# Nanobody mutations against a glyoxalase-like hydrolase

The target was a glyoxalase-like metal-dependent hydrolase of the beta-lactamase superfamily II, from Actinomycetes, possibly a single domain of that protein.

Target sequence: MAVVDTAIWSGEPTFPVADAYAHVAEVAYWSGPIEQESALPHSAAARETIRLYGERLRSFEHHDEILPGVRALPATGHTPGHSAILLESAGERLLCVGDTFYDPLQVTNPGWATPWDLDHPASVATRRRILAWAADEQVLLHAYHLPFPGLGRVRRTATSFTWEPIR

Starting nanobody: QVQLQESGGGLVQAGGSLRLSCAASAADFSKYNLGWYRQAPGKERAAAAAATVRGIILAADSVKGRFTISRDNAKNTVYLQMNSLKPEDTAVYYCAAHDYYATEEPYWGQGTQVTVSS

Here is the predicted structure of the unmutated complex.
């Protein structure tokens, strides 16, 4: 949902002609009553984005190909509809993981969680699943919260994983 | 080089509290992610809690709400406040300093024993 937080500037859509995309569970969660205290500070911006974009806010399901070469994969736990975005072109793949990881320590210790994740067990399961897949498939990751540029690969160790940033 | 020394371990009754300290010599702690790990008898060393350079607090589910990590960069010290201690918290507790850019080898302390009795 990082796009939601940057979608509005000075009370108007930041991208006035572009479509915005959100998982159906994100739209449902932010449009309904918010009971989780950690989500309350973001609720006004999320609802305003849904309102201002109107029909230009397009929803998707996990595993949908949103655009040619752009597929939404499940990465729930941080929010109910949190998604990883797989970009694929000409045999190259990049997985954008959003709020799945906040620090390289969560690669080596995927059981470590932040207080901001709405469903802690699900966020841990998601981290473990994405790390295993990324290591086995040798997929390049973009992890927004990791040290710039946030690009790297994952390698299995005997007991966990290690983050290997692009040099 | 960073040299780390833990202190504050000991014997405590279940439900009690302890505060661990980890002091560094010849280091600028402000540039490191600081973590506390623990190793219970017969177990592998496991992550307990961390305070990142950016101020993010990470915790394992088993200690969430009970352990609080804090850092005092002026004193090159990180603390672990352990409340509501349980017998399963019995372990050697290690302090670690991790390079922020995820280089490979952290610096480790020598460990301090915490024993929680029934």

The site centered on target residues Y102 to W116, a stretch of loop and helix, with H120, H145 and P147 nearby. All structures and outcomes here were computed by a prediction model, and no binding was measured. Numbering is sequential along each chain and follows no antibody scheme. Each candidate was made from the running best and compared with it.

## Candidate 1: A50I

Binder A50, in CDR2, lay against target W112. Isoleucine was computed to be unfavorable. The complex could not be modelled reliably, perhaps because the tryptophan left little room for a branched side chain.

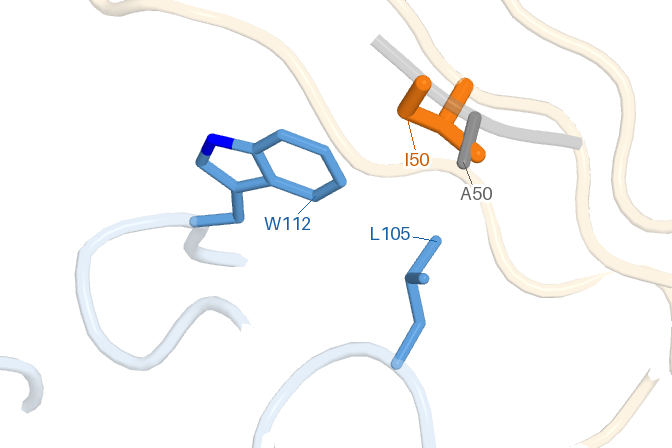
A50I near target L105 and W112, with the old side chain gray, the new one orange and target residues blue. Each close-up shows one of several predicted models, with close polar atoms joined by dashes; some don't hold up in repeat predictions, and the text doesn't count them.

## Candidate 2: R54Q

In CDR2, R54 hydrogen-bonded to the backbone of target Y102 and H145. The mutation was computed to be neutral and was not kept. Glutamine retained only the H145 bond, suggesting that the charge and the Y102 bond were dispensable.

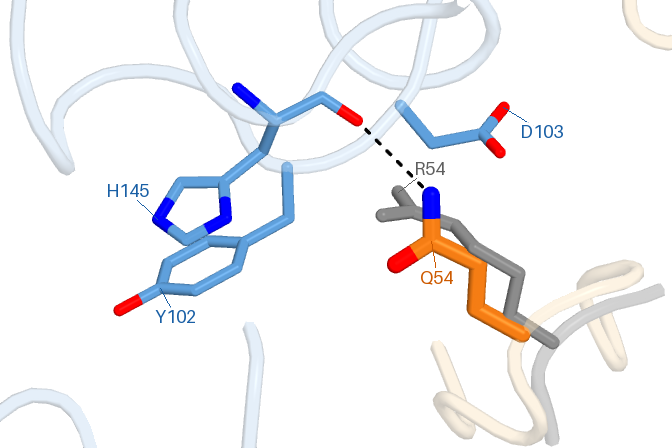
R54Q with target Y102, D103 and H145.

## Candidate 3: T52K and Y101R

Binder T52 (CDR2) rested on target D103, and binder Y101 (CDR3) on target P147. Together the mutations were computed to be strongly unfavorable. No dependable pose emerged. Either long, charged side chain might have disrupted a close fit.

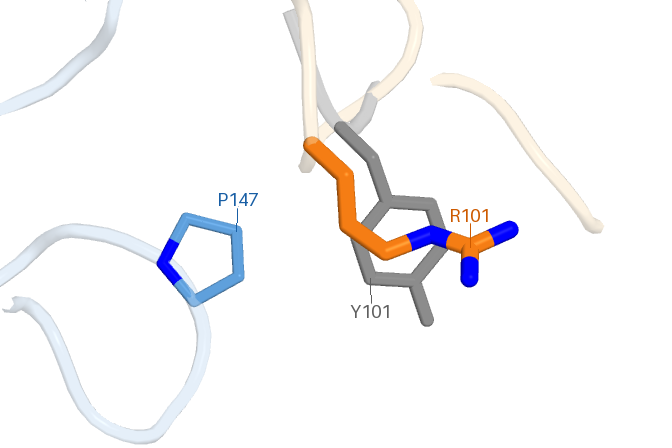
Y101R beside target P147.

## Candidate 4: I56D

I56 of CDR2 leaned against target W116. The computed effect of aspartate was unfavorable. The binder's placement became uncertain, plausibly because a carboxylate is costly to bury against an indole ring.

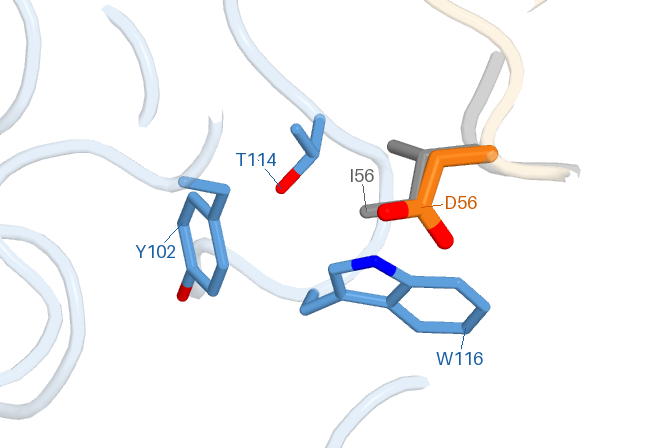
I56D with target Y102, T114 and W116.

## Candidate 5: R54V and H98M

Binder R54 bonded to the target backbone, while H98, in CDR3, contacted target L105. This pair was computed to be highly unfavorable, with no trustworthy pose. Valine cannot form side-chain hydrogen bonds and methionine lacks histidine's ring, but their effects could not be separated.

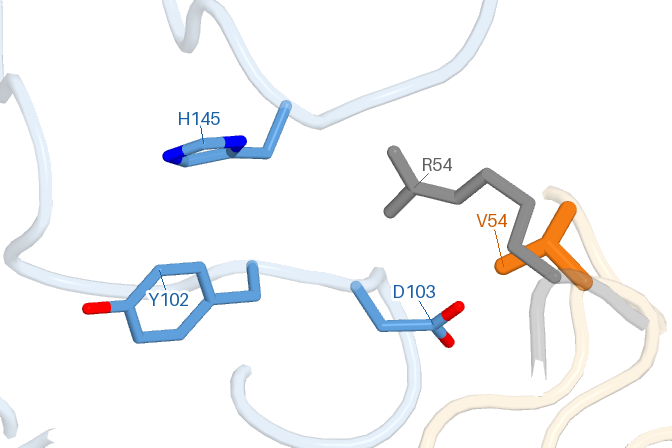
R54V with target Y102, D103 and H145.

## Candidate 6: I57M

CDR2 residue I57 only grazed target A113, T114 and P115. Methionine was computed to be favorable, and this candidate became the running best. The grazing contacts were unchanged, and binder L58 lost contact with target L105, so the contacts did not explain the gain.

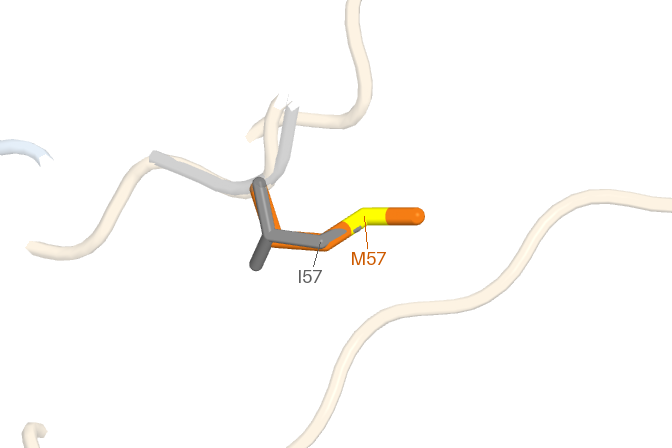
I57M, with no target residue close enough to be drawn.

## Candidate 7: A59P

The backbone of A59, in CDR2, hydrogen-bonded to that of target A113. Proline proved strongly unfavorable in the computation, and no reliable pose was found. Lacking an amide hydrogen and restricting the main chain, it probably disrupted this pairing.

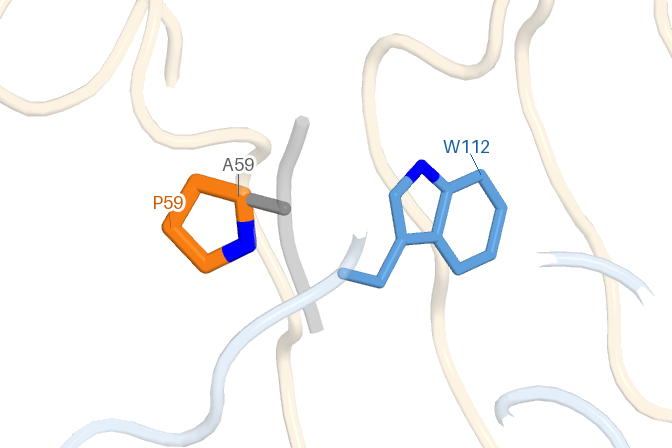
A59P near target W112.

## Candidate 8: Y101N

Binder Y101 sat against target P147. Asparagine was computed to be very unfavorable and left the binding mode unresolved. Aromatic rings stack well on proline, and a short polar amide likely could not replace that surface.

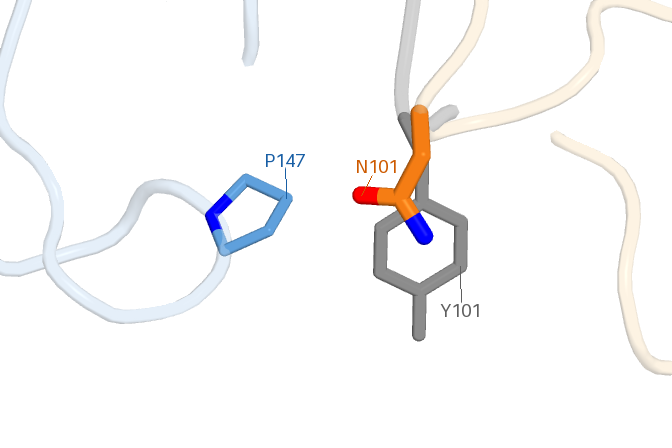
Y101N beside target P147.

## Candidate 9: T103P and E105D

In the binder's CDR3, T103 brushed target R167, and E105 had no lasting target contact. The pair was computed to be favorable and joined I57M in the running best.

Binder P103 and Y100 both gained contact with target P104. Binder D105 still had no steady partner, and framework A47 lost contact with target N109. Proline may have stiffened the loop in a useful shape, though neither mutation was tested alone.

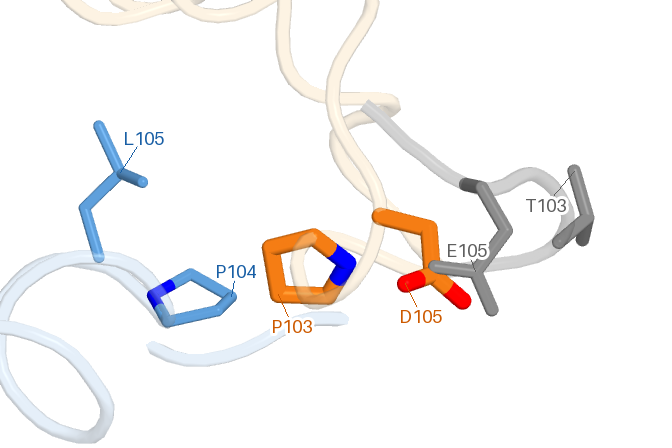
T103P and E105D near target P104 and L105, with the old binder laid onto the new pose.

## Candidate 10: L58V and Y100F

Binder L58 (CDR2) contacted target Q106, W112 and T114, while binder Y100 (CDR3) spanned target P104 and P147. Although conservative, the mutations were computed to be strongly unfavorable. The model could not settle on a pose. Valine's shorter reach, the missing tyrosine hydroxyl, or both may have been responsible.

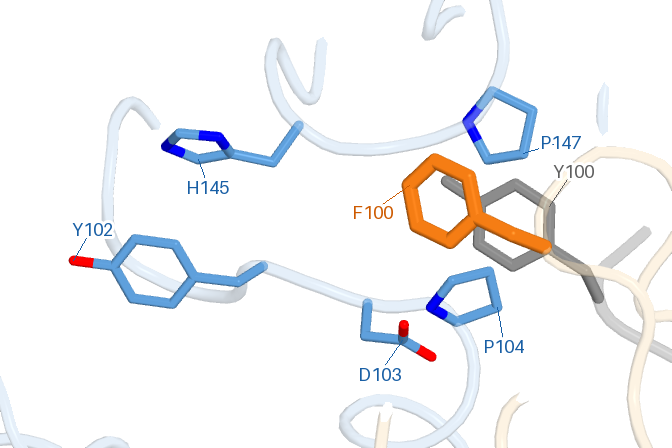
Y100F with target Y102, D103, P104, H145 and P147.

## Candidate 11: N33T

N33, in CDR1, hydrogen-bonded to target D103 and touched target L105. The computed result for threonine was very unfavorable.

Both contacts nevertheless survived. Binder R54 and Y100 gained hydrogen bonds to target H145, while R54 lost its bond to target Y102. These shifts offered no clear explanation, although threonine's branch near the backbone may have fitted poorly.

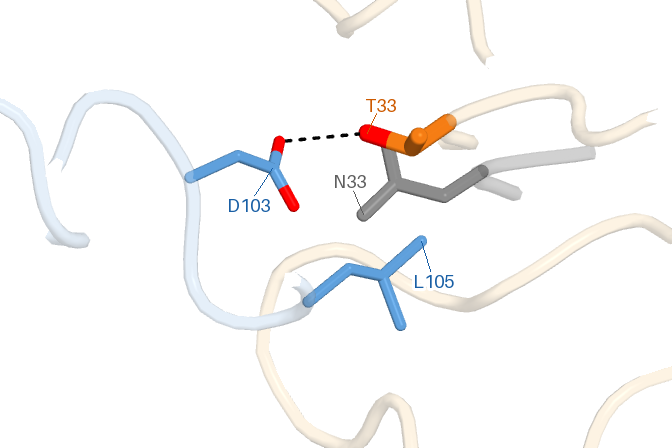
N33T with target D103 and L105.

## Candidate 12: H98V

Binder H98 lay against target L105. Valine was computed to be highly unfavorable, and the complex lacked a credible pose. Being hydrophobic was apparently not enough, so histidine's flat shape or polarity may have mattered.

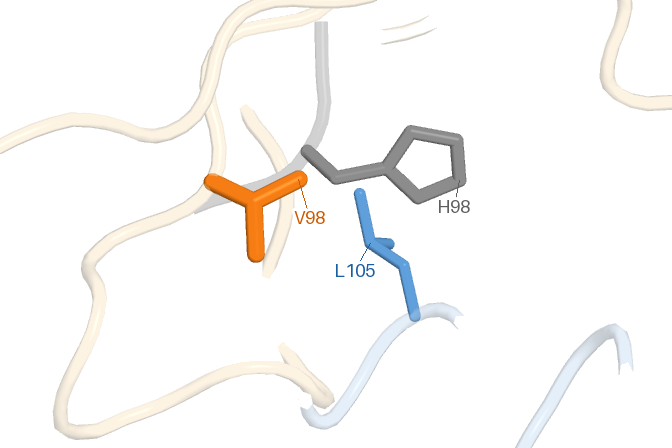
H98V beside target L105.

## Candidate 13: T52K

Binder T52 rested on target D103. On its own, lysine was computed to be strongly unfavorable, yielding no reliable pose. A salt bridge might have seemed possible, but the space probably suited a short side chain. This mutation could have accounted for candidate 3, leaving the effect of Y101R unknown.

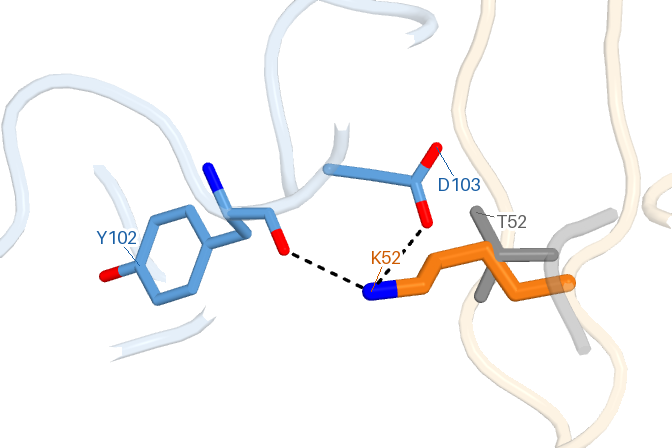
T52K with target Y102 and D103.

## Candidate 14: M57W

Binder M57 skimmed target A113, T114 and P115. For tryptophan, the computed effect was sharply unfavorable. It made the same faint contacts, which left the loss unexplained. The rigid ring may have disturbed the binder's own structure.

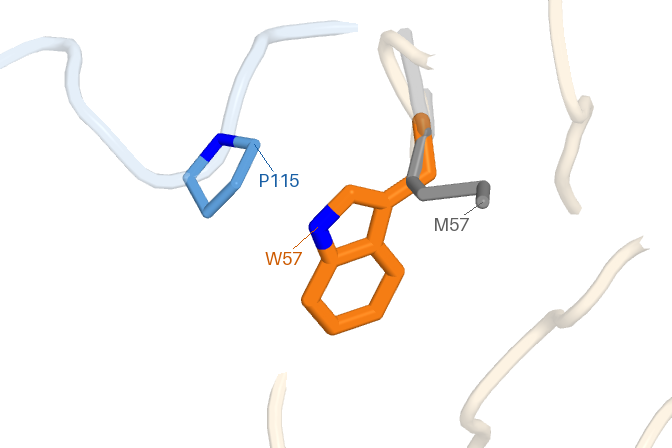
M57W near target P115.

## Candidate 15: N33S

Binder N33 still bonded to target D103 and contacted target L105. Serine was computed to be favorable and was carried into the running best.

It kept the L105 contact without the hydrogen bond, and binder P103 eased away from target P104. Since threonine had kept that bond and fared much worse, a small, unbranched side chain seemed to matter more than the bond.

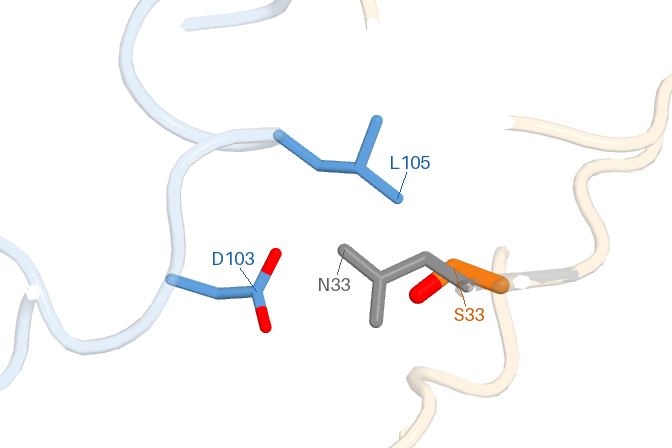
N33S with target D103 and L105.

## Candidate 16: Y100L and E104D

Binder Y100 contacted target P104 and P147, and binder E104, also in CDR3, grazed target T162. The combination was computed to be very unfavorable.

Leucine reached both prolines, while aspartate lightly touched target T108, R155, T157 and T162. Binder S33 gained a hydrogen bond to target D103, binder P103 regained target P104, and binder R54 lost its bond to target Y102. Leucine may have matched the prolines less well than tyrosine, but its effect was not isolated.

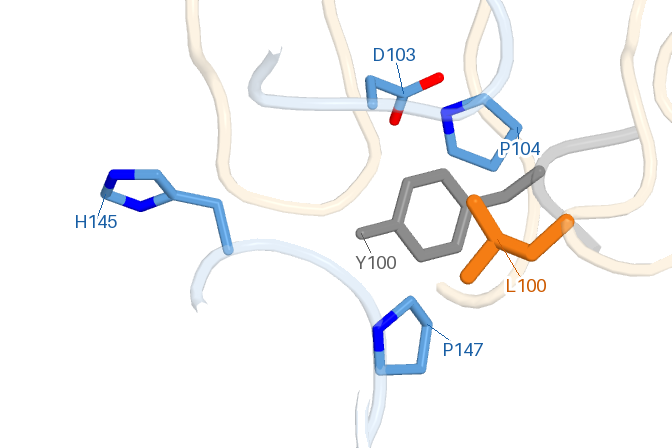
Y100L with target D103, P104, H145 and P147.

## Candidate 17: M57L and A59E

Binder M57 lightly touched target A113 to P115, and binder A59 paired with the backbone of target A113. These mutations were computed to be unfavorable.

Leucine made the same light contacts, and glutamate preserved the pairing while reaching target H120. Binder T52 gained a hydrogen bond to target D103, and binder L58 and P103 met target L105 and P104, respectively. Binder S33 lost target L105. The contacts did not reveal which mutation was costly.

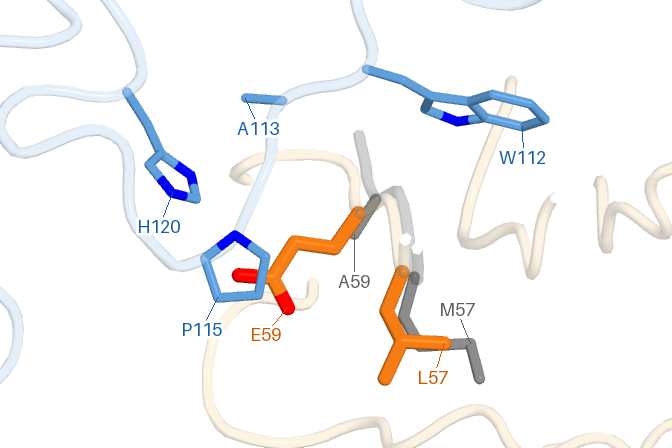
A59E and M57L with target W112, A113, P115 and H120.

## Candidate 18: Y101W and P103F

Binder Y101 lay on target P147, while binder P103 brushed target P104, L105 and T108. The computed outcome was strongly unfavorable, with no convincing pose. The larger rings may have crowded the interface, or removing proline may have loosened CDR3.

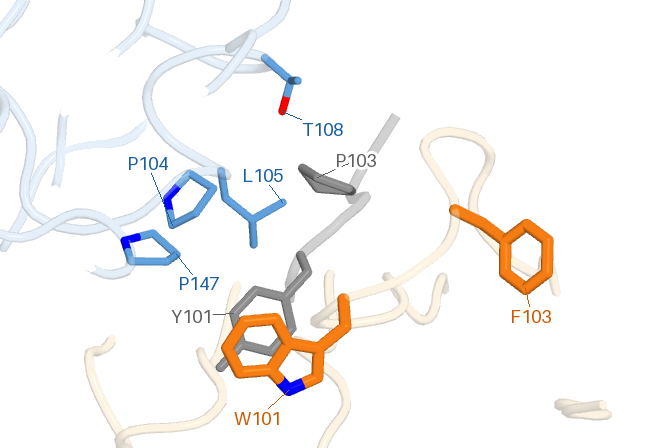
P103F and Y101W with target P104, L105, T108 and P147, with the variant laid onto the earlier design's pose.

## The overall best design

Candidate 15 was the overall best, carrying N33S, I57M, T103P and E105D. It was computed to be far more favorable than the start, although confidence in its predicted interface was only moderate.

Final sequence: QVQLQESGGGLVQAGGSLRLSCAASAADFSKYSLGWYRQAPGKERAAAAAATVRGIMLAADSVKGRFTISRDNAKNTVYLQMNSLKPEDTAVYYCAAHDYYAPEDPYWGQGTQVTVSS

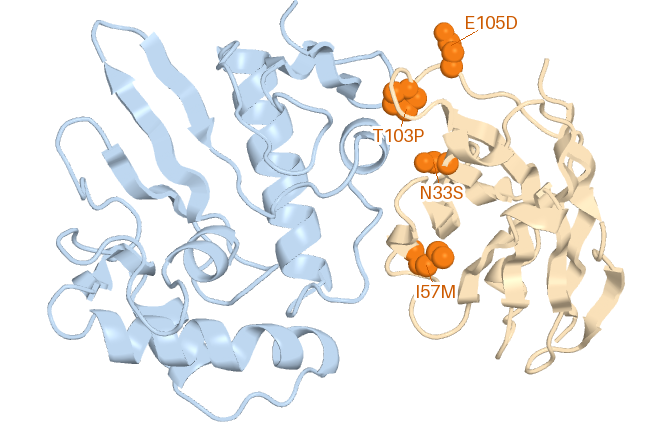
The whole final complex, with the target pale blue, the binder pale orange and side chains that differ from the start as orange spheres.

## What this target wants from a binder

Target W112 was surrounded by binder Y37, A47, A48, A50 and L58. Here the predictions favored keeping A50 small, along with a residue 59 able to pair with the backbone of target A113. They also favored hydrophobic I56 against target Y102 and W116.

Around target D103 and L105, the preferred binder residues were serine at 33, short T52 and H98. Binder position 54 accepted arginine or glutamine, both able to bond to the backbone of target H145.

Target P104 and P147 were best served by the binder's tyrosines at 100 and 101, though Y100 was only changed alongside other residues. At the interface's edge, the predictions favored binder M57 and the combination of binder P103 and D105.

The predictions argued against branching next to the backbone at binder positions 33, 50 and 98, lysine at 52, aspartate at 56, tryptophan at 57, proline at 59 and asparagine at 101. Added contacts alone were a poor guide, since several candidates gained hydrogen bonds and were still computed to be unfavorable.